Side chains at the interface of a minibinder and a DUF1381 protein

Our target is a DUF1381 domain-containing protein from Staphylococcus.

Target sequence: MAKEVIGRNERVILVQVNTKTGDERALYKDDYGGGFQPTTNVAAATDFETKEKADKLAEMLNMLYSMTGNVFKAHSVSEVVERKFLDKELTDNVEKENETTERDTNS

Starting binder, 66 residues long: NNMTLPEQERAIRALLRVVNRVEAVVARIERDSSDEDDLMLADKLKIQAPKLRAQLKRELRAVLAA

Folding the sequences together gives this model.
Amino acid sequence: MAKEVIGRNERVILVQVNTKTGDERALYKDDYGGGFQPTTNVAAATDFETKEKADKLAEMLNMLYSMTGNVFKAHSVSEVVERKFLDKELTDNVEKENETTERDTNS
Amino acid sequence: NNMTLPEQERAIRALLRVVNRVEAVVARIERDSSDEDDLMLADKLKIQAPKLRAQLKRELRAVLAA
């Protein structure tokens, strides 16, 4: 399995929710010191790597939003993407087949 | 229904306590963290807290004078 496309990939991102409209935006880190900017492009979101870091940043962002009268709330969000070849193992299609022995002995 | 003047005063004073707590968080982060994102957000909070405090104090004076 290729690490870059096929398989399971996990990120921890921040999502800004407008509490008046329900609109959701992912946050990305601006390299020019502008802080975190909202985007509808989830792929552009910054990966904060751990829940602990994302939660701390969300807490501070929420203090900032509250102090400046903004209607936003930041949340730490787990993103999990799994990708599989659909044409692989035609004899083993449909999710969970117990074919582990064959893979173990060949190579 | 608008809030009564005593209710407004109580709400303003509660927000002033939040400002104090935010400043304590900022001080702790500046003392204990070297993380760039922590320090950047702490700096933004450090700028905003005095502004909000000044606004809340103006509102409190208006409520107490009414």

The site on the target is mostly helical. L57, M60, L61, M63, L64 and M67 form a hydrophobic surface, joined by F36 from a strand beside the loop G33 to G35. Lysines K29, K53 and K56 lie toward one end, S66 and T68 toward the other.

Every structure here is predicted, and every verdict on binding is computed from those structures, not measured. Each round makes one swap in the best binder so far, the template, and is judged against it.

Round 1. K44, in the binder's second helix, rests against target L64. If K44W were made, would you call the result a stronger or weaker binder?

Prediction: Much weaker, so the template stays. The binder can no longer be placed reliably on the target. The bulky tryptophan may not fit here, though there are no trustworthy contacts to check.

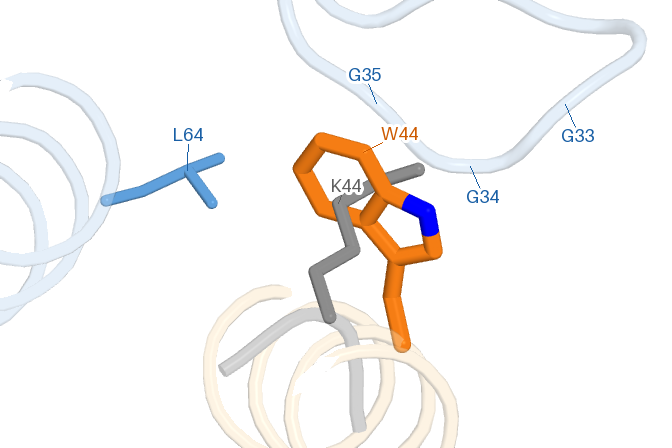
K44W near target G33, G34, G35 and L64, with the old side chain gray, the new one orange and target residues blue. In every panel, a dashed line is a polar contact in that particular model; only those that persist from model to model count as bonds in the text.

Round 2. Binder M40, also in helix 2, lies against target G35 and F36. What is your best estimate: does M40L strengthen, weaken or preserve binding?

Prediction: Weakens, by this estimate, and M40 stays. No dependable bound arrangement emerges. Perhaps branched leucine cannot follow this surface as flexible methionine does.

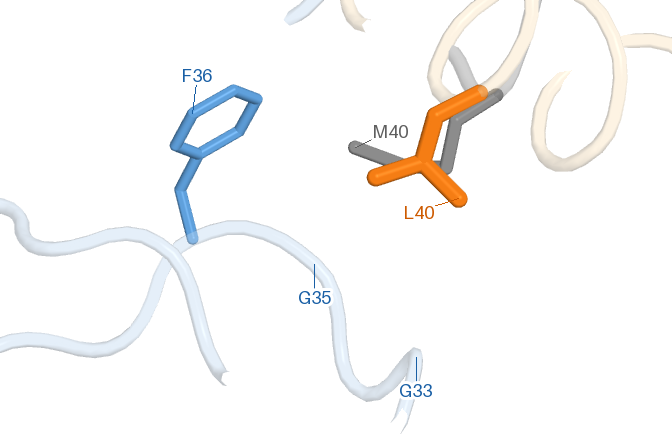
M40L beside target G33, G35 and F36.

Round 3. V18, in the binder's first helix, has no consistent contact with the target. True or false: V18L would boost predicted affinity.

Prediction: True, affinity goes up, and V18L enters the template. Leucine just grazes target S66 and M67. Its extra reach may help, although such light contact explains little.

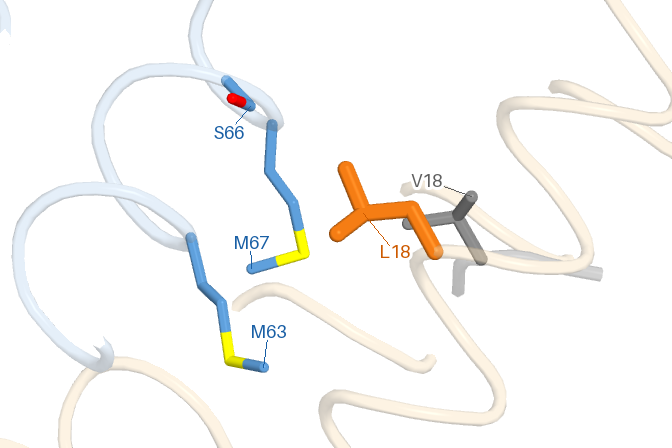
V18L with target M63, S66 and M67.

Round 4. Binder D38, in helix 2, forms a salt bridge with target K56 and touches M60. What would you expect from D38E?

Prediction: Expect much stronger binding, probably; the swap is kept. Glutamate retains the salt bridge and lies against K56, suggesting that a longer side chain meets this lysine more comfortably. The gain comes even though binder E36 loses a salt bridge to target K29 and binder R28 now sits near the like-charged K56.

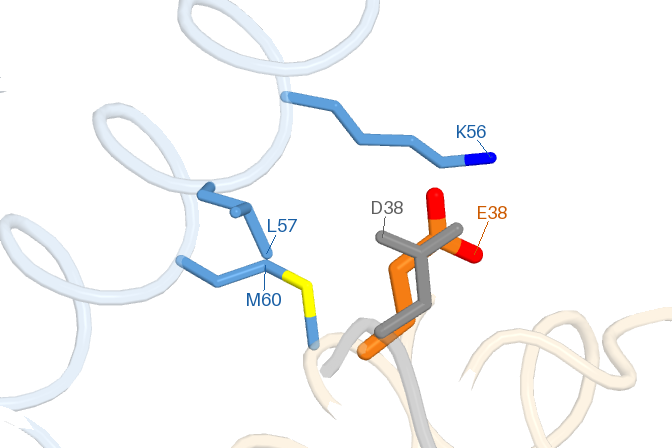
D38E with target K56, L57 and M60.

Round 5. Return to binder K44, still against target L64. With K44M, would you call the binder stronger or weaker?

Prediction: Neither; comparable to before, so the template stands. Methionine also touches L64, which suggests that lysine's hydrocarbon stem matters more than its charge. Binder R28 is no longer close to target K56, with no evident benefit.

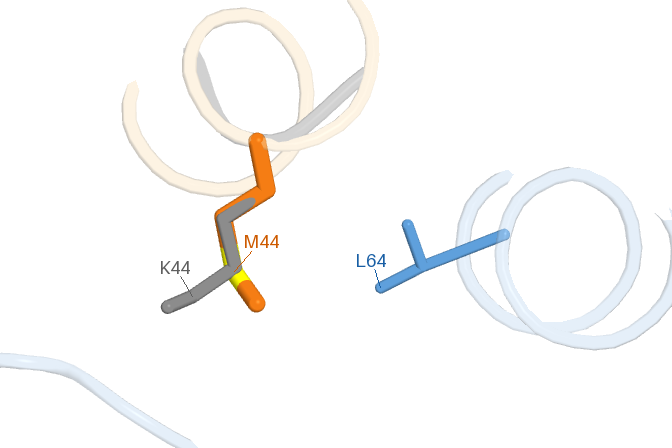
K44M beside target L64.

Round 6. In the template, R28 of helix 1 holds its positive charge near target K56. Would you estimate that R28K strengthens, weakens or preserves binding?

Prediction: Preserves it, by this estimate, and R28 remains. The new lysine makes no lasting target contact. Any repulsion from the arginine apparently costs little.

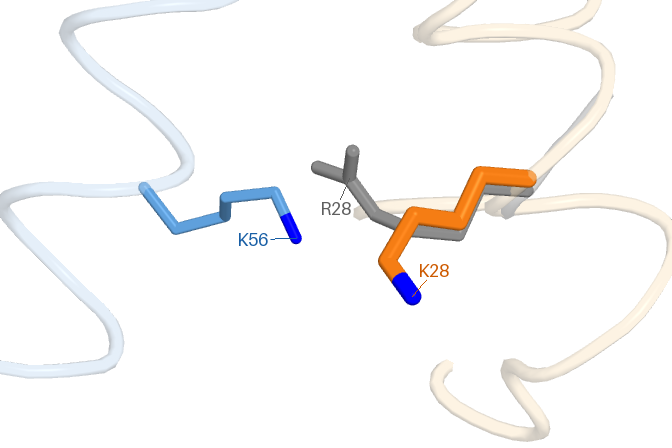
R28K with target K56.

Round 7. Binder L52, in helix 2, leans on target M67. True or false: L52Y would raise predicted affinity.

Prediction: True, affinity rises, and the template takes L52Y. Tyrosine keeps the M67 contact, and binder A49 now meets that methionine too. A broad aromatic ring plausibly suits the polarizable, sulfur-containing side chain.

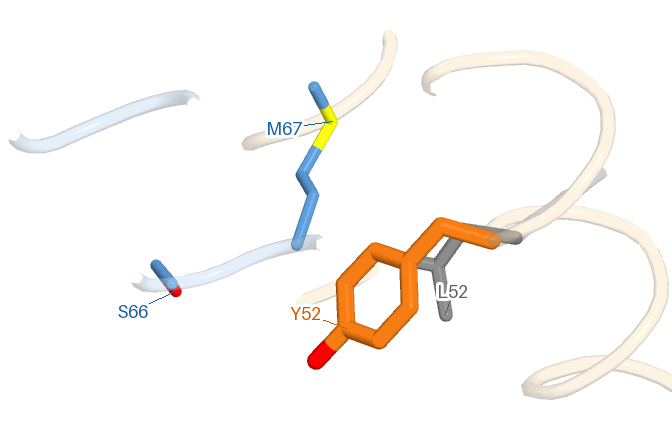
L52Y near target S66 and M67.

Round 8. Binder E38 lies along target K56. What would you expect if E38P were applied?

Prediction: Expect weaker binding, likely, so E38 stays. Proline touches target K56 and L57, but binder D35 and D37 both lose their salt bridges to target K53. Its rigid ring may reshape the start of helix 2 and displace those neighbours.

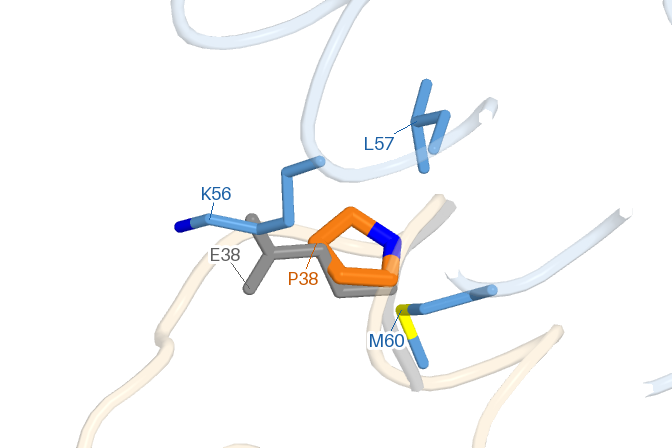
E38P with target K56, L57 and M60.

Round 9. Consider binder K44 and its contact with target L64 again. Would you call K44Q a stronger or weaker binder?

Prediction: Neither; about as before, and K44 remains. Glutamine also reaches L64. Slender, flexible side chains seem interchangeable here, whether charged, polar or hydrophobic, while tryptophan's ring seems too bulky.

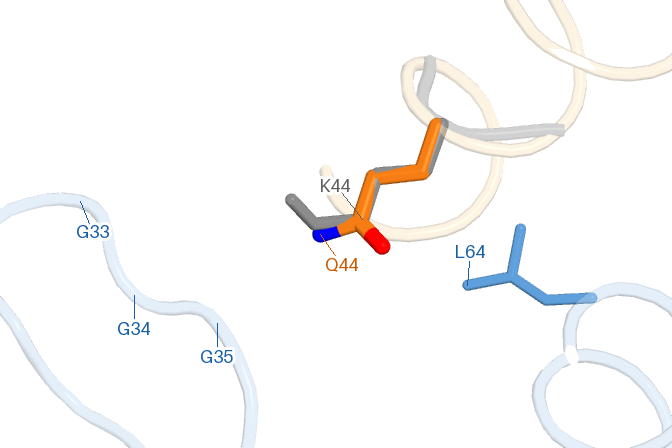
K44Q near target G33, G34, G35 and L64.

Round 10. Binder Y52 sits against target M67. Your best estimate, please: does Y52D strengthen, weaken or preserve binding?

Prediction: Weakens it greatly, so Y52 stays. Aspartate still touches M67, but binder A49 loses that residue and binder Q48 loses target L64. A short, charged group is probably poor cover for this hydrophobic patch, being costly to strip of water.

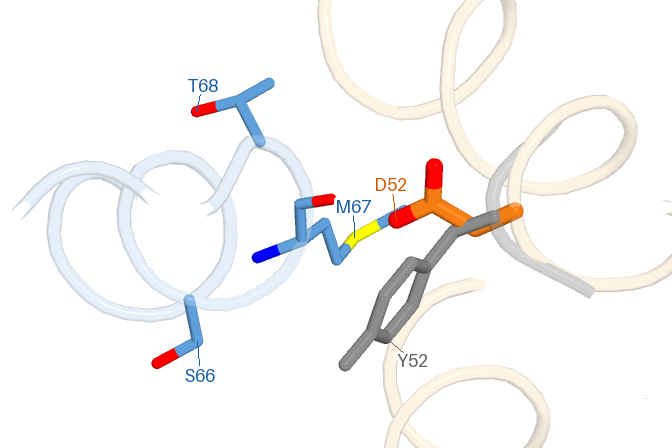
Y52D with target S66, M67 and T68.

Round 11. D35, in the loop between the binder's helices, makes a salt bridge with target K53. True or false: D35Q would boost predicted affinity.

Prediction: False; affinity goes down, and D35 is retained. Glutamine only brushes K53, and binder D37 fits less closely against that lysine, although binder E38 gains contact with target M60. Losing the charge pair is the likely cost.

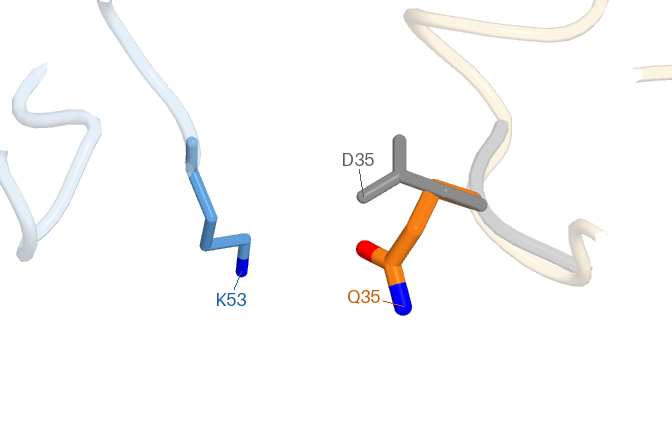
D35Q beside target K53.

Round 12. Binder V22, in helix 1, nestles against target M63 and M67. What would you expect of V22M?

Prediction: Expect weaker binding, likely; the template keeps valine. Methionine touches the same residues, so the contacts do not explain the drop. Compact valine may simply fit better.

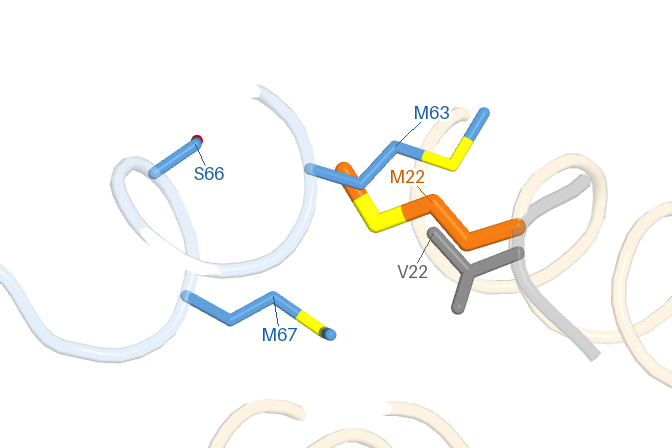
V22M with target M63, S66 and M67.

Round 13. One turn along helix 1, binder V25 touches target M63. If V25W were made, would you call the result stronger or weaker?

Prediction: Neither; comparable to the template, which stands. Tryptophan spreads across target K56, E59, M60 and M63. The position evidently has room, but the cost of seating the ring may cancel what the wider contact offers.

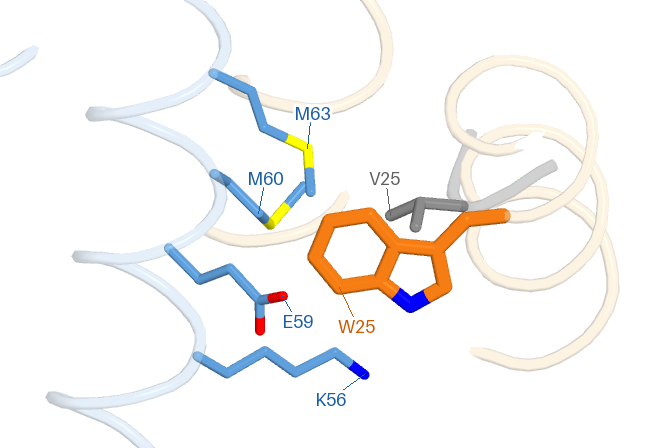
V25W with target K56, E59, M60 and M63.

Round 14. Binder A49, in helix 2, contacts target M67. Could you estimate whether A49G strengthens, weakens or preserves binding?

Prediction: Preserves it, by this estimate, and A49 stays. Glycine hardly reaches M67, so alanine's methyl group probably contributes little.

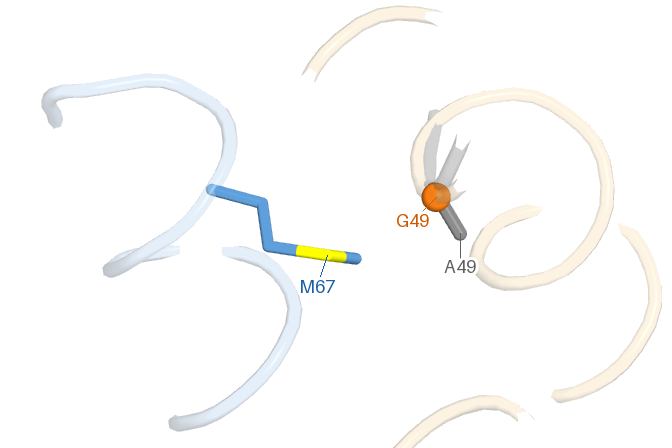
A49G beside target M67.

Round 15. Binder L45, in helix 2, sits among target M60, M63 and L64. True or false: L45H would increase predicted affinity.

Prediction: False; affinity falls sharply, and L45 stays. Histidine hydrogen-bonds to the backbone of M60 and still touches L64, but gives up leucine's packing against the methionines. Binder K44 and Q48 lose target L64, and Q48 also loses T68, while binder L18 and V19 gain contact around target M67. One hydrogen bond seemingly cannot pay for a polar ring in this hydrophobic spot.

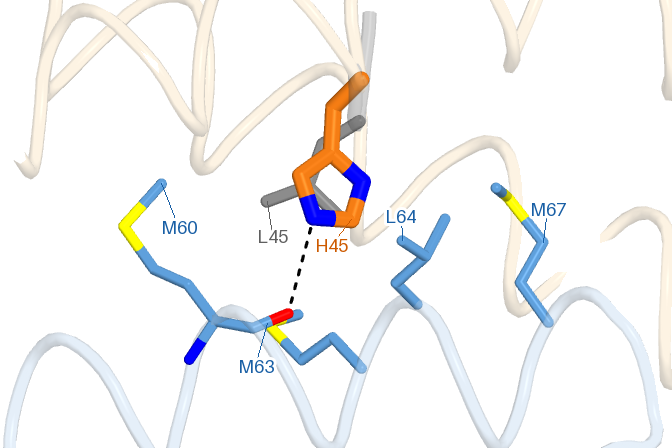
L45H with target M60, M63, L64 and M67.

Round 16. Binder L41, in helix 2, fits against target F36, L57, M60 and L61. What would you expect if L41F were applied?

Prediction: Expect far weaker binding, likely, so leucine stays. Phenylalanine meets the same residues, but binder M40 loses target F36 and binder D37 sits less snugly against target K53. The larger ring may wedge its neighbours away.

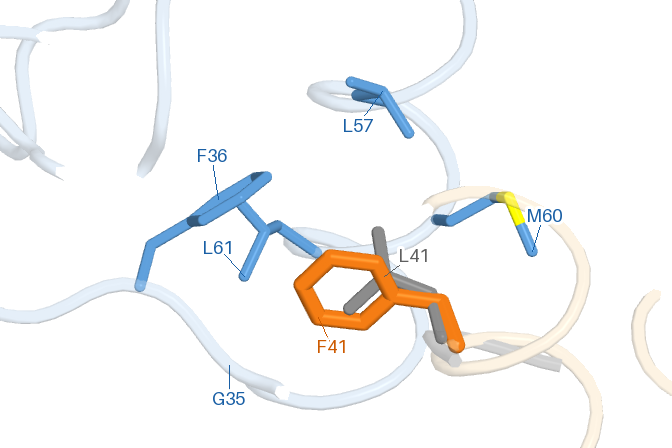
L41F with target G35, F36, L57, M60 and L61.

Round 17. Take binder E38 again, resting against target K56. Would you call E38L a stronger or weaker binder?

Prediction: Neither; much as before, and E38 remains. Leucine touches target K56 and L57, and binder D35 settles against target K53. A negative charge thus appears dispensable at position 38, where hydrophobic contact can serve about as well.

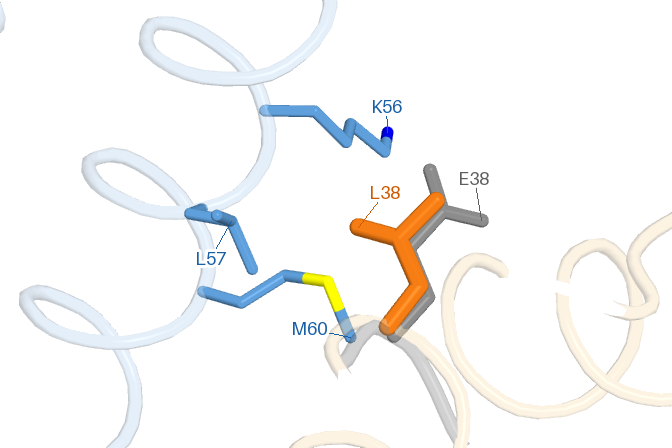
E38L with target K56, L57 and M60.

Round 18. Binder L45 contacts target M60, M63 and L64. By your estimate, does L45F strengthen, weaken or preserve binding?

Prediction: Weakens it greatly, and the template stands. Phenylalanine keeps M60 and L64 but loses M63. Since both a polar and a nonpolar ring fare badly here, leucine's shape probably matters as well as its hydrophobicity.

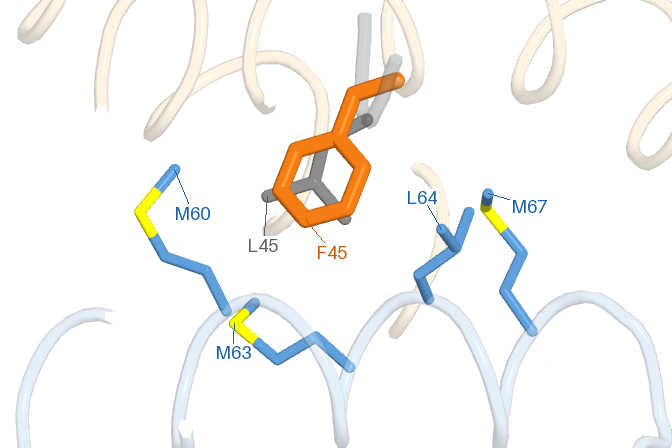
L45F with target M60, M63, L64 and M67.

The best design overall is V18L/D38E/L52Y. Its interface is modelled with confidence, and it is predicted to bind far better than the starting binder.

Final sequence: NNMTLPEQERAIRALLRLVNRVEAVVARIERDSSDEDELMLADKLKIQAPKYRAQLKRELRAVLAA

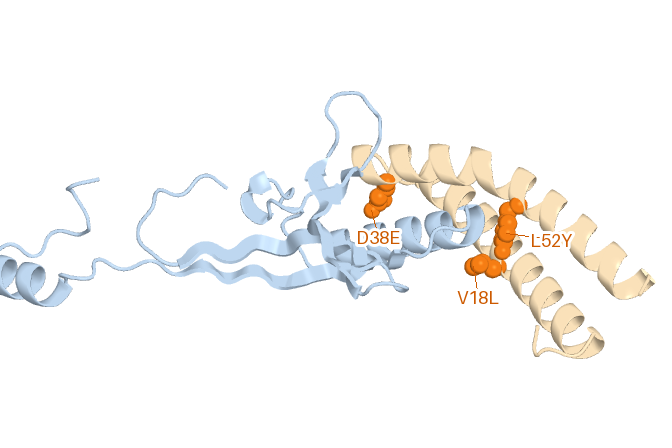
The whole final complex, with the target pale blue, the binder pale orange and the side chains of V18L/D38E/L52Y as orange spheres.

So what does this target want from a binder? At the centre, the predictions favor leucines at binder positions 41 and 45, set into the hydrophobic surface around target M60. Around them, they favor methionine at 40 against target G35 and F36, compact valine at 22, and tyrosine at 52 against target M67, with leucine at 18 nearby.

Toward the target's lysines, the predictions favor aspartate at binder position 35 for target K53, and glutamate or leucine at 38 alongside target K56. Binder D37 bridges target K29 and K53, while binder I29 and Q48 add packing, though none of these is varied here. Binder positions 25, 28 and 49 tolerate the swaps tried, and 44 accepts slender side chains.

The predictions argue against aromatic rings at binder positions 41, 44 and 45, leucine at 40, methionine at 22, proline at 38, aspartate at 52 and removing the charge at 35. They appear to reward a side chain whose shape and chemistry suit its patch more than one that simply touches more of the target.